Q: What makes this site chemically awkward for an antibody? The target is an acyl-CoA thioesterase from an unclassified Sediminibacterium, an enzyme of the family that splits acyl-CoA thioesters. The binder is an Fv, with heavy chain H: and light chain L:, each numbered sequentially.
Target sequence: MNRIKINLPEHFSFSTHLQIRVTDLNYGGHVGNDTVLSLLQEARQQFLQSRGYAELQVESYGLIMADAMVEYKKEMNHLDQIKIEIVATDFDKMGFDLYYKVTIQKNGEEILAVRAKTGMMLFDYQIGKKVSMTDKIIAVLH
Starting binder: VH: EVQLEQSGAELMKPGASVKISCKATGYIFTNLFIEWIKQRPGHSLEWIGEIAIQLDDTYYNEKVKGKVTFTADASSNTAYMQLSSLTSEDSAVYYCARLFSSSNYWGQGTTLTVSS VL: DIELTQSPATLSVTPGDSVSLSCRASQSISKRLHWYQQKSHESPRLLIKYANRLQSGIPSRFSGSGSGTDFTLSINSVETEDFGVYFCQQSVGDPLTFGGGTKLDIK

A: The surface is mixed. Strands offer greasy side chains such as isoleucine, methionine and phenylalanine, while lysines and aspartates sit close by. A binder has to bury the greasy part without leaving charges unpaired, and it has to put each of its own charges beside the opposite one. Everything said here about contacts and outcomes is a structure prediction model's opinion of the interface; none of it is a laboratory measurement.

Q: Start with H:L55F, in the second heavy-chain loop, CDR-H2. Does it help, hurt, or come out neutral?

A: The model can't place the starting binder reliably, so what H:Leu55 touches is unknown. The mutation is predicted to hurt, and the starting design stays the reference. The mutant has no dependable placement either, so the contacts don't explain the result. Phenylalanine is larger and aromatic, but nothing here shows how that matters.

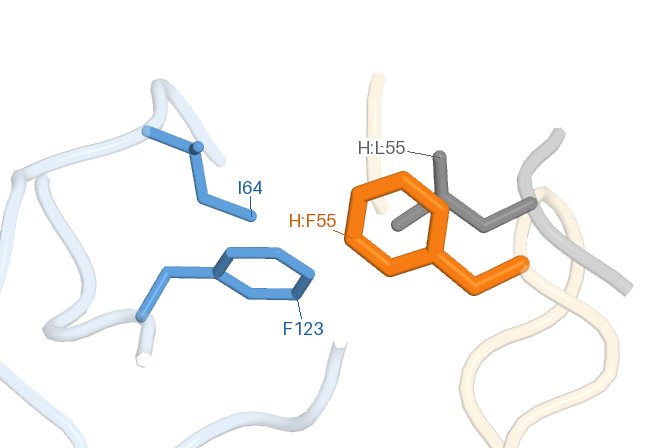
Close-up of H:L55F near the target's Ile64 and Phe123, with the old side chain in gray, the new one in orange and the target's residues in blue. In every panel, a dashed line is a polar contact in that particular model; a bond that most other predictions lack is treated as absent in the text.

Q: If we swap in the L:D94S mutant, changing the third light-chain loop, CDR-L3, does the binder hold onto the target any differently?

A: L:Asp94 also starts without a trustworthy set of contacts. Yes, the prediction is that the binder loses some hold, and the reference is unchanged. The mutant's placement is just as uncertain. Serine lacks aspartate's negative charge, which could matter near lysines, but that is only a guess at this stage.

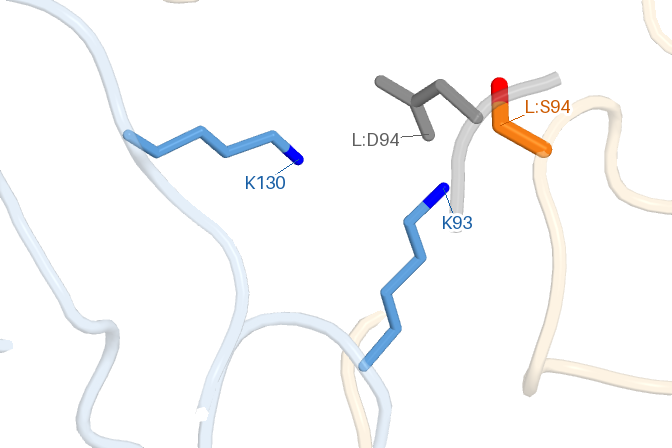
Close-up of L:D94S near the target's Lys93 and Lys130.

Q: The next mutant carries two mutations, H:S101G in CDR-H3 and L:G93S in CDR-L3. Stronger or weaker?

A: Neither old residue has contacts that can be read with any confidence. The predicted binding is stronger, so both mutations are carried into the reference. Contacts can now be read: H:Gly101 lies lightly against the target's Asp90, Asp92 and Asp97, and L:Ser93 makes slight contact with its Lys93. Glycine may let the heavy-chain loop come close because it has no side chain, but the mutations arrive together and neither can be credited alone.

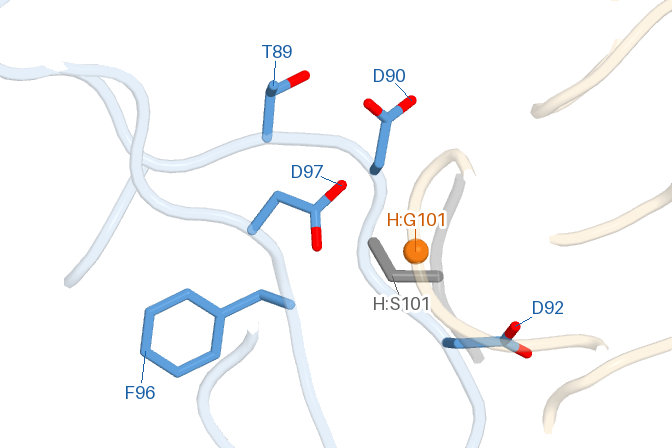
Close-up of H:S101G near the target's Thr89, Asp90, Asp92, Phe96 and Asp97.

Q: Now H:Y59H, in CDR-H2. In the reference, H:Tyr59 rests against the target's Lys129 and Lys130, and its side chain hydrogen-bonds to the backbone of Lys130. How do you rate the change: helpful, harmful, or neutral?

A: Harmful, and by a large margin in the prediction. The reference keeps its tyrosine. With histidine, the model no longer finds a dependable placement. A likely reason is that histidine is smaller and can carry a positive charge, a poor match for two lysines.

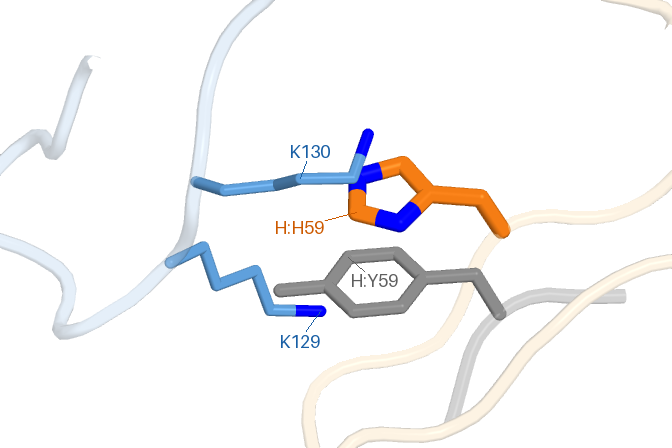
Close-up of H:Y59H near the target's Lys129 and Lys130.

Q: Consider L:R53L, in CDR-L2. L:Arg53 hydrogen-bonds to the target's Thr89 and forms a salt bridge with its Asp90. With leucine there, does the binder grip the target differently?

A: Yes, it is predicted to lose its grip badly, so arginine stays in the reference. No reliable contacts remain to be read for L:Leu53. Leucine has no charge to pair with an aspartate, which probably accounts for at least part of the loss.

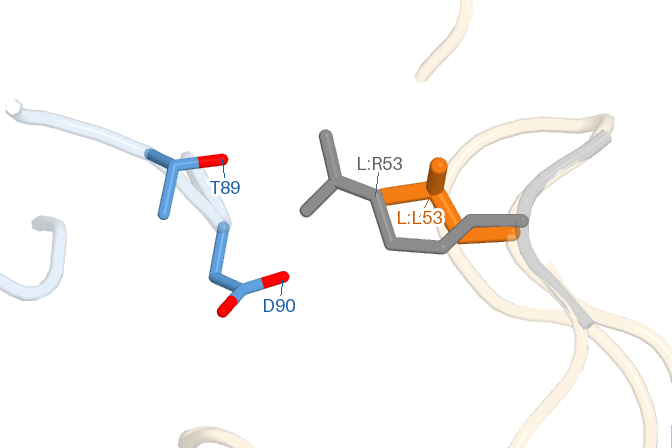
Close-up of L:R53L, laid onto the earlier design's pose, near the target's Thr89 and Asp90.

Q: L:S91L is in CDR-L3. L:Ser91 sits against the target's Asp92 and shares a backbone-to-backbone hydrogen bond with Lys93. Is the mutant's binding stronger or weaker?

A: Stronger, according to the prediction, and L:Leu91 joins the reference. Oddly, the leucine itself gains nothing visible: it keeps the backbone bond to Lys93 and loses the contact with Asp92. The changes lie elsewhere. H:Leu55 now meets the target's Phe123, and L:Tyr50 rests on Asp90 and hydrogen-bonds to its backbone. In exchange, H:Glu50 and H:Tyr59 each lose packing against a lysine, and L:Arg53 loses its bond to Thr89. The contacts don't clearly explain the gain.

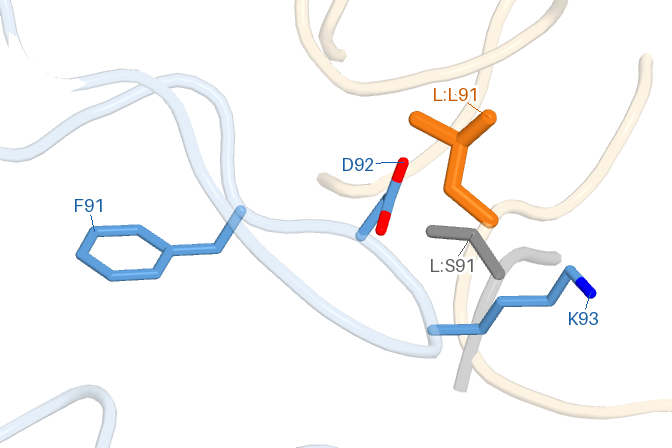
Close-up of L:S91L near the target's Phe91, Asp92 and Lys93.

Q: Rate H:N31L, in CDR-H1. H:Asn31 touches the target's Ile64, and its side chain hydrogen-bonds to the backbone of Met65. Better, worse, or neutral?

A: Neutral: the model expects about the same binding, and the reference keeps asparagine. H:Leu31 nestles against Ile64, Ala66 and Met121 and makes a backbone-to-backbone hydrogen bond with Ala66. Away from the mutation, H:Ser102 loses its bond to Tyr99. The extra greasy contact probably offsets the lost polar ones.

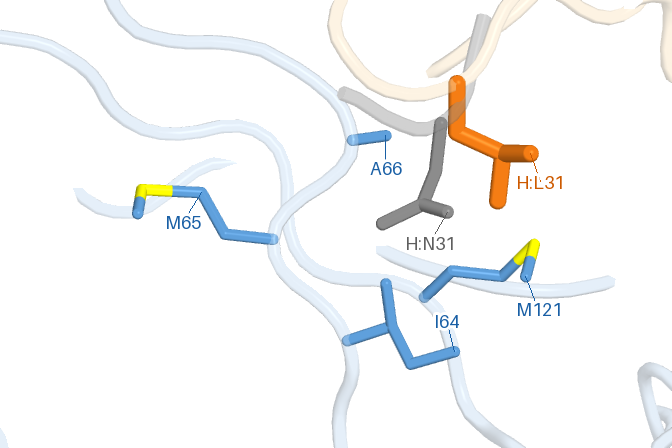
Close-up of H:N31L near the target's Ile64, Met65, Ala66 and Met121.

Q: Here is another pair: H:F100L in CDR-H3 and L:Y50H in CDR-L2. H:Phe100 is packed among the target's Ala66, Met94, Gly95, Gly119, Met120 and Met121. L:Tyr50 lies on Asp90 and hydrogen-bonds to its backbone. Does this mutant hold on any differently?

A: Yes, its hold is predicted to be weaker, and neither mutation is kept. H:Leu100 loses touch with Ala66 and Met120. L:His50 still lies on Asp90, but its side-chain bond now goes to the backbone of Phe91, and L:Arg53 regains its bond to Thr89. The smaller leucine probably fills the greasy patch less well, though the pair can't be separated.

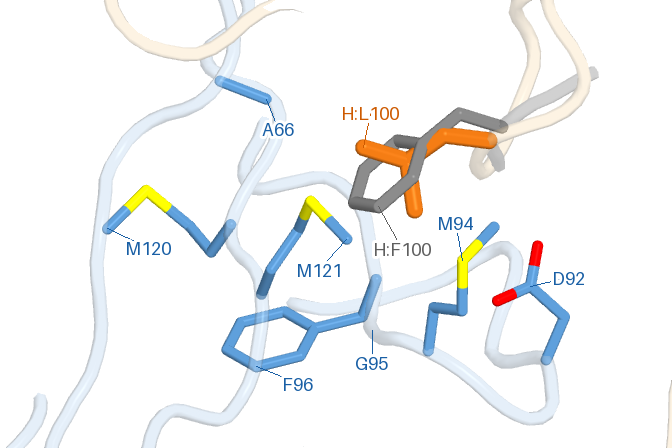
Close-up of H:F100L near the target's Ala66, Asp92, Met94, Gly95, Phe96, Met120 and Met121.

Q: H:G101S puts serine back in CDR-H3. H:Gly101 offers a backbone hydrogen bond to the target's Asp92. Does serine make the predicted binding stronger or weaker?

A: Neither; the two are expected to be about equal, and glycine stays. H:Ser101 keeps the bond to Asp92, rests against Asp90 and Phe96, and adds side-chain hydrogen bonds to the backbones of both. H:Tyr59 also regains contact with Lys129, while H:Ser102 loses its bond to Tyr99. Serine is small enough to be accommodated, and its new contacts may simply be balanced by losses elsewhere.

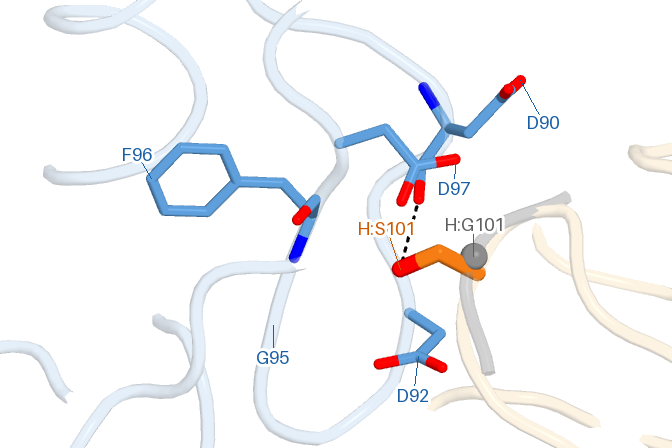
Close-up of H:G101S near the target's Asp90, Asp92, Gly95, Phe96 and Asp97.

Q: L:D94P returns to CDR-L3. L:Asp94 can now be seen lying against the target's Lys93 and forming a salt bridge with it. Would proline help, hurt, or make no difference?

A: It hurts, and the predicted loss is large. Aspartate remains in the reference, and the mutant has no placement worth trusting. Proline can't supply the negative charge that pairs with Lys93. Serine at this position lacks it too, which fits its own poorer prediction.

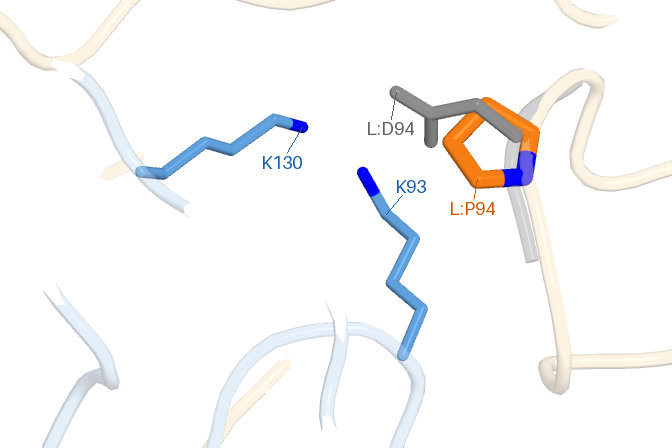
Close-up of L:D94P, laid onto the earlier design's pose, near the target's Lys93 and Lys130.

Q: Take L:L91R, also in CDR-L3. L:Leu91 has only its backbone-to-backbone hydrogen bond with the target's Lys93. Does arginine change how the binder holds on?

A: Yes, the model predicts a better hold, and L:Arg91 replaces leucine in the reference. The arginine forms a salt bridge with Asp92, while the backbone bond to Lys93 goes. On the heavy chain, H:Glu50 and H:Ala52 now lie against Lys130, and H:Asp57 hydrogen-bonds to its backbone. H:Tyr59 lets go of Lys130, and H:Gly101 loses its bond to Asp92. Opposite charges offer a sensible reason for arginine's gain, though charge can't explain why leucine is favored over serine.

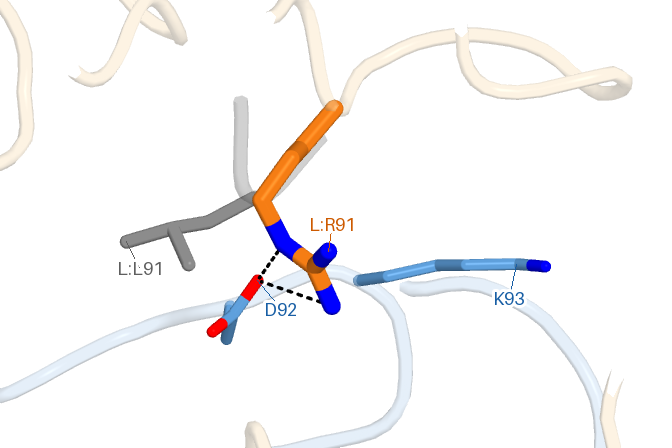
Close-up of L:L91R near the target's Asp92 and Lys93.

Q: Next come H:D57Y in CDR-H2 and H:G101V in CDR-H3, together. H:Asp57 lies against the target's Lys129 and Lys130, with a salt bridge to Lys130 and a hydrogen bond to its backbone. H:Gly101 lightly meets Asp90, Asp92 and Asp97. Is the binding stronger or weaker?

A: Weaker, and by a wide margin in the prediction, so the reference keeps both old residues. The model finds no dependable placement for the double mutant. Tyrosine removes a negative charge facing lysines, which probably hurts, but valine's added bulk could matter too. The pair doesn't show which mutation does the damage.

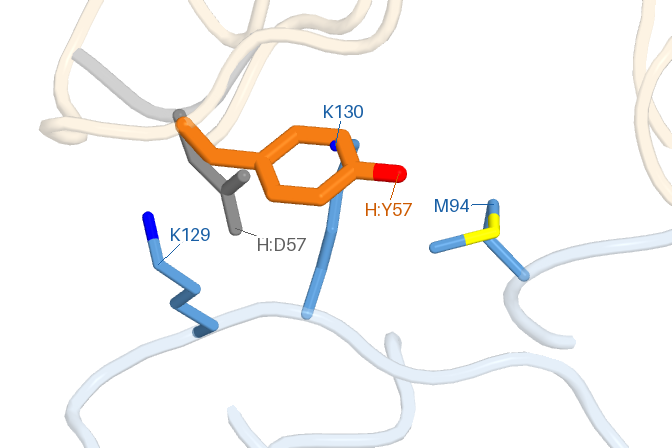
Close-up of H:D57Y, laid onto the earlier design's pose, near the target's Met94, Lys129 and Lys130.

Q: Now try H:L55F on the current reference, where H:Leu55 has visible partners: the target's Ile64 and Phe123. How does it rate here?

A: It hurts, with a large predicted loss, and leucine stays. H:Phe55 settles into no lasting contact with the target. H:Thr30 loses a backbone-to-backbone bond with Ala66, H:Ala52 loses its contact with Lys130, and H:Asp57 loses its bond to that lysine's backbone. H:Tyr59 regains contact with Lys130, evidently too little to compensate. The larger ring probably doesn't fit where leucine does.

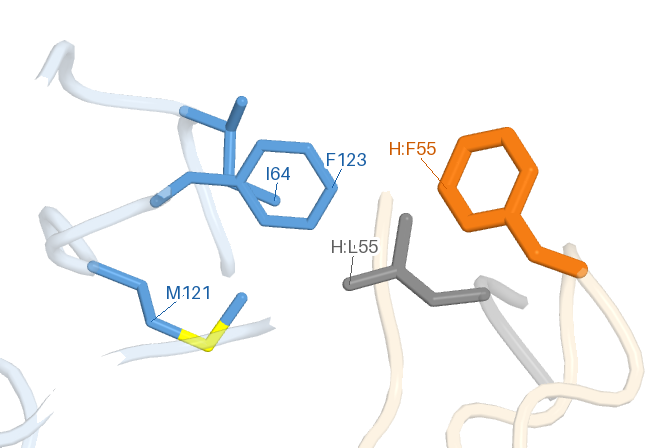
Close-up of H:L55F near the target's Ile64, Met121 and Phe123.

Q: Another double mutant joins H:N31L in CDR-H1 to L:L96D in CDR-L3. H:Asn31 hydrogen-bonds through its side chain to the backbone of the target's Met65, and backbone to backbone with Ala66. L:Leu96 lies against Lys93. Does the binder hold on differently?

A: Not really; about the same hold is predicted, and the reference doesn't change. H:Leu31 keeps the bond to Ala66 and packs against Ala66 and Met121, while L:Asp96 forms a salt bridge with Lys93. H:Tyr59 and H:Gly101 regain bonds to Lys130 and Asp92, but H:Ala52 and H:Asp57 lose contacts with the lysines. Gains and losses may cancel, and the separate effects stay hidden.

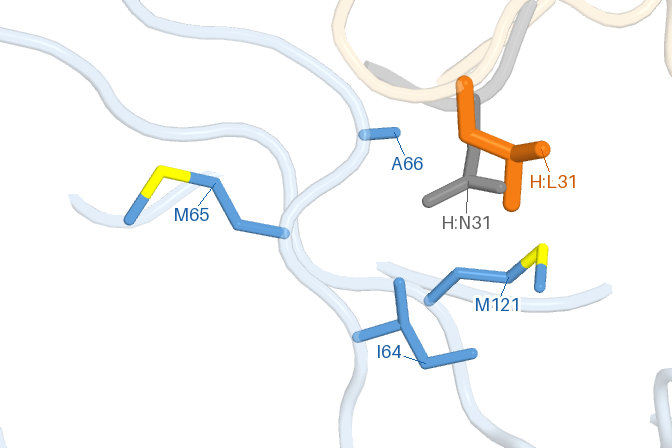
Close-up of H:N31L near the target's Ile64, Met65, Ala66 and Met121.

Q: So which design comes out on top?

A: The best is the reference carrying H:S101G, L:G93S and L:S91R. It is predicted to be far better than the start, with moderate confidence in its interface.
Best design: VH: EVQLEQSGAELMKPGASVKISCKATGYIFTNLFIEWIKQRPGHSLEWIGEIAIQLDDTYYNEKVKGKVTFTADASSNTAYMQLSSLTSEDSAVYYCARLFGSSNYWGQGTTLTVSS VL: DIELTQSPATLSVTPGDSVSLSCRASQSISKRLHWYQQKSHESPRLLIKYANRLQSGIPSRFSGSGSGTDFTLSINSVETEDFGVYFCQQRVSDPLTFGGGTKLDIK

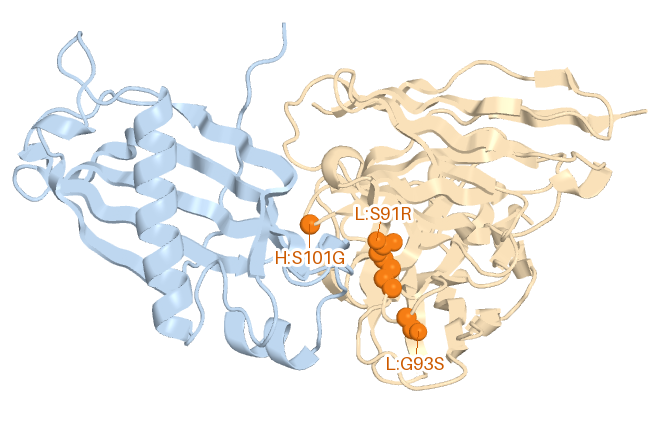
The whole final complex, with the target in pale blue, the binder in pale orange and the side chains that differ from the start as orange spheres.

Q: What does this target want from a binder?

A: The predictions favor charges placed opposite their partners. In CDR-L3, L:Asp94 suits Lys93, and both uncharged replacements do worse. L:Arg91 suits Asp92 and is favored over leucine, which is itself favored over serine. H:Asp57 and H:Glu50 face lysines, H:Arg98 pairs with Asp67, and L:Arg32 pairs with Asp135. Of these four, only H:Asp57 is mutated, and only alongside H:G101V, so its importance is likely rather than isolated.

The greasy patch favors a side chain that fits. At H:55, leucine is preferred to phenylalanine on both references. At H:100, phenylalanine covers the methionines and glycines well, though the case against leucine is clouded by its partner mutation. H:31 accepts asparagine or leucine, and H:101 takes glycine or serine equally well; valine there is suspect but unproven. L:96 seems to tolerate leucine or aspartate near Lys93, judging from a double mutant.

Replacing H:Tyr59 with histidine or L:Arg53 with leucine looks costly, but both are tested only on earlier references, and neither residue keeps a listed contact in the final design. What the predictions advise against, then, is removing a charge that has a partner, or forcing a bulkier ring into leucine's place at H:55.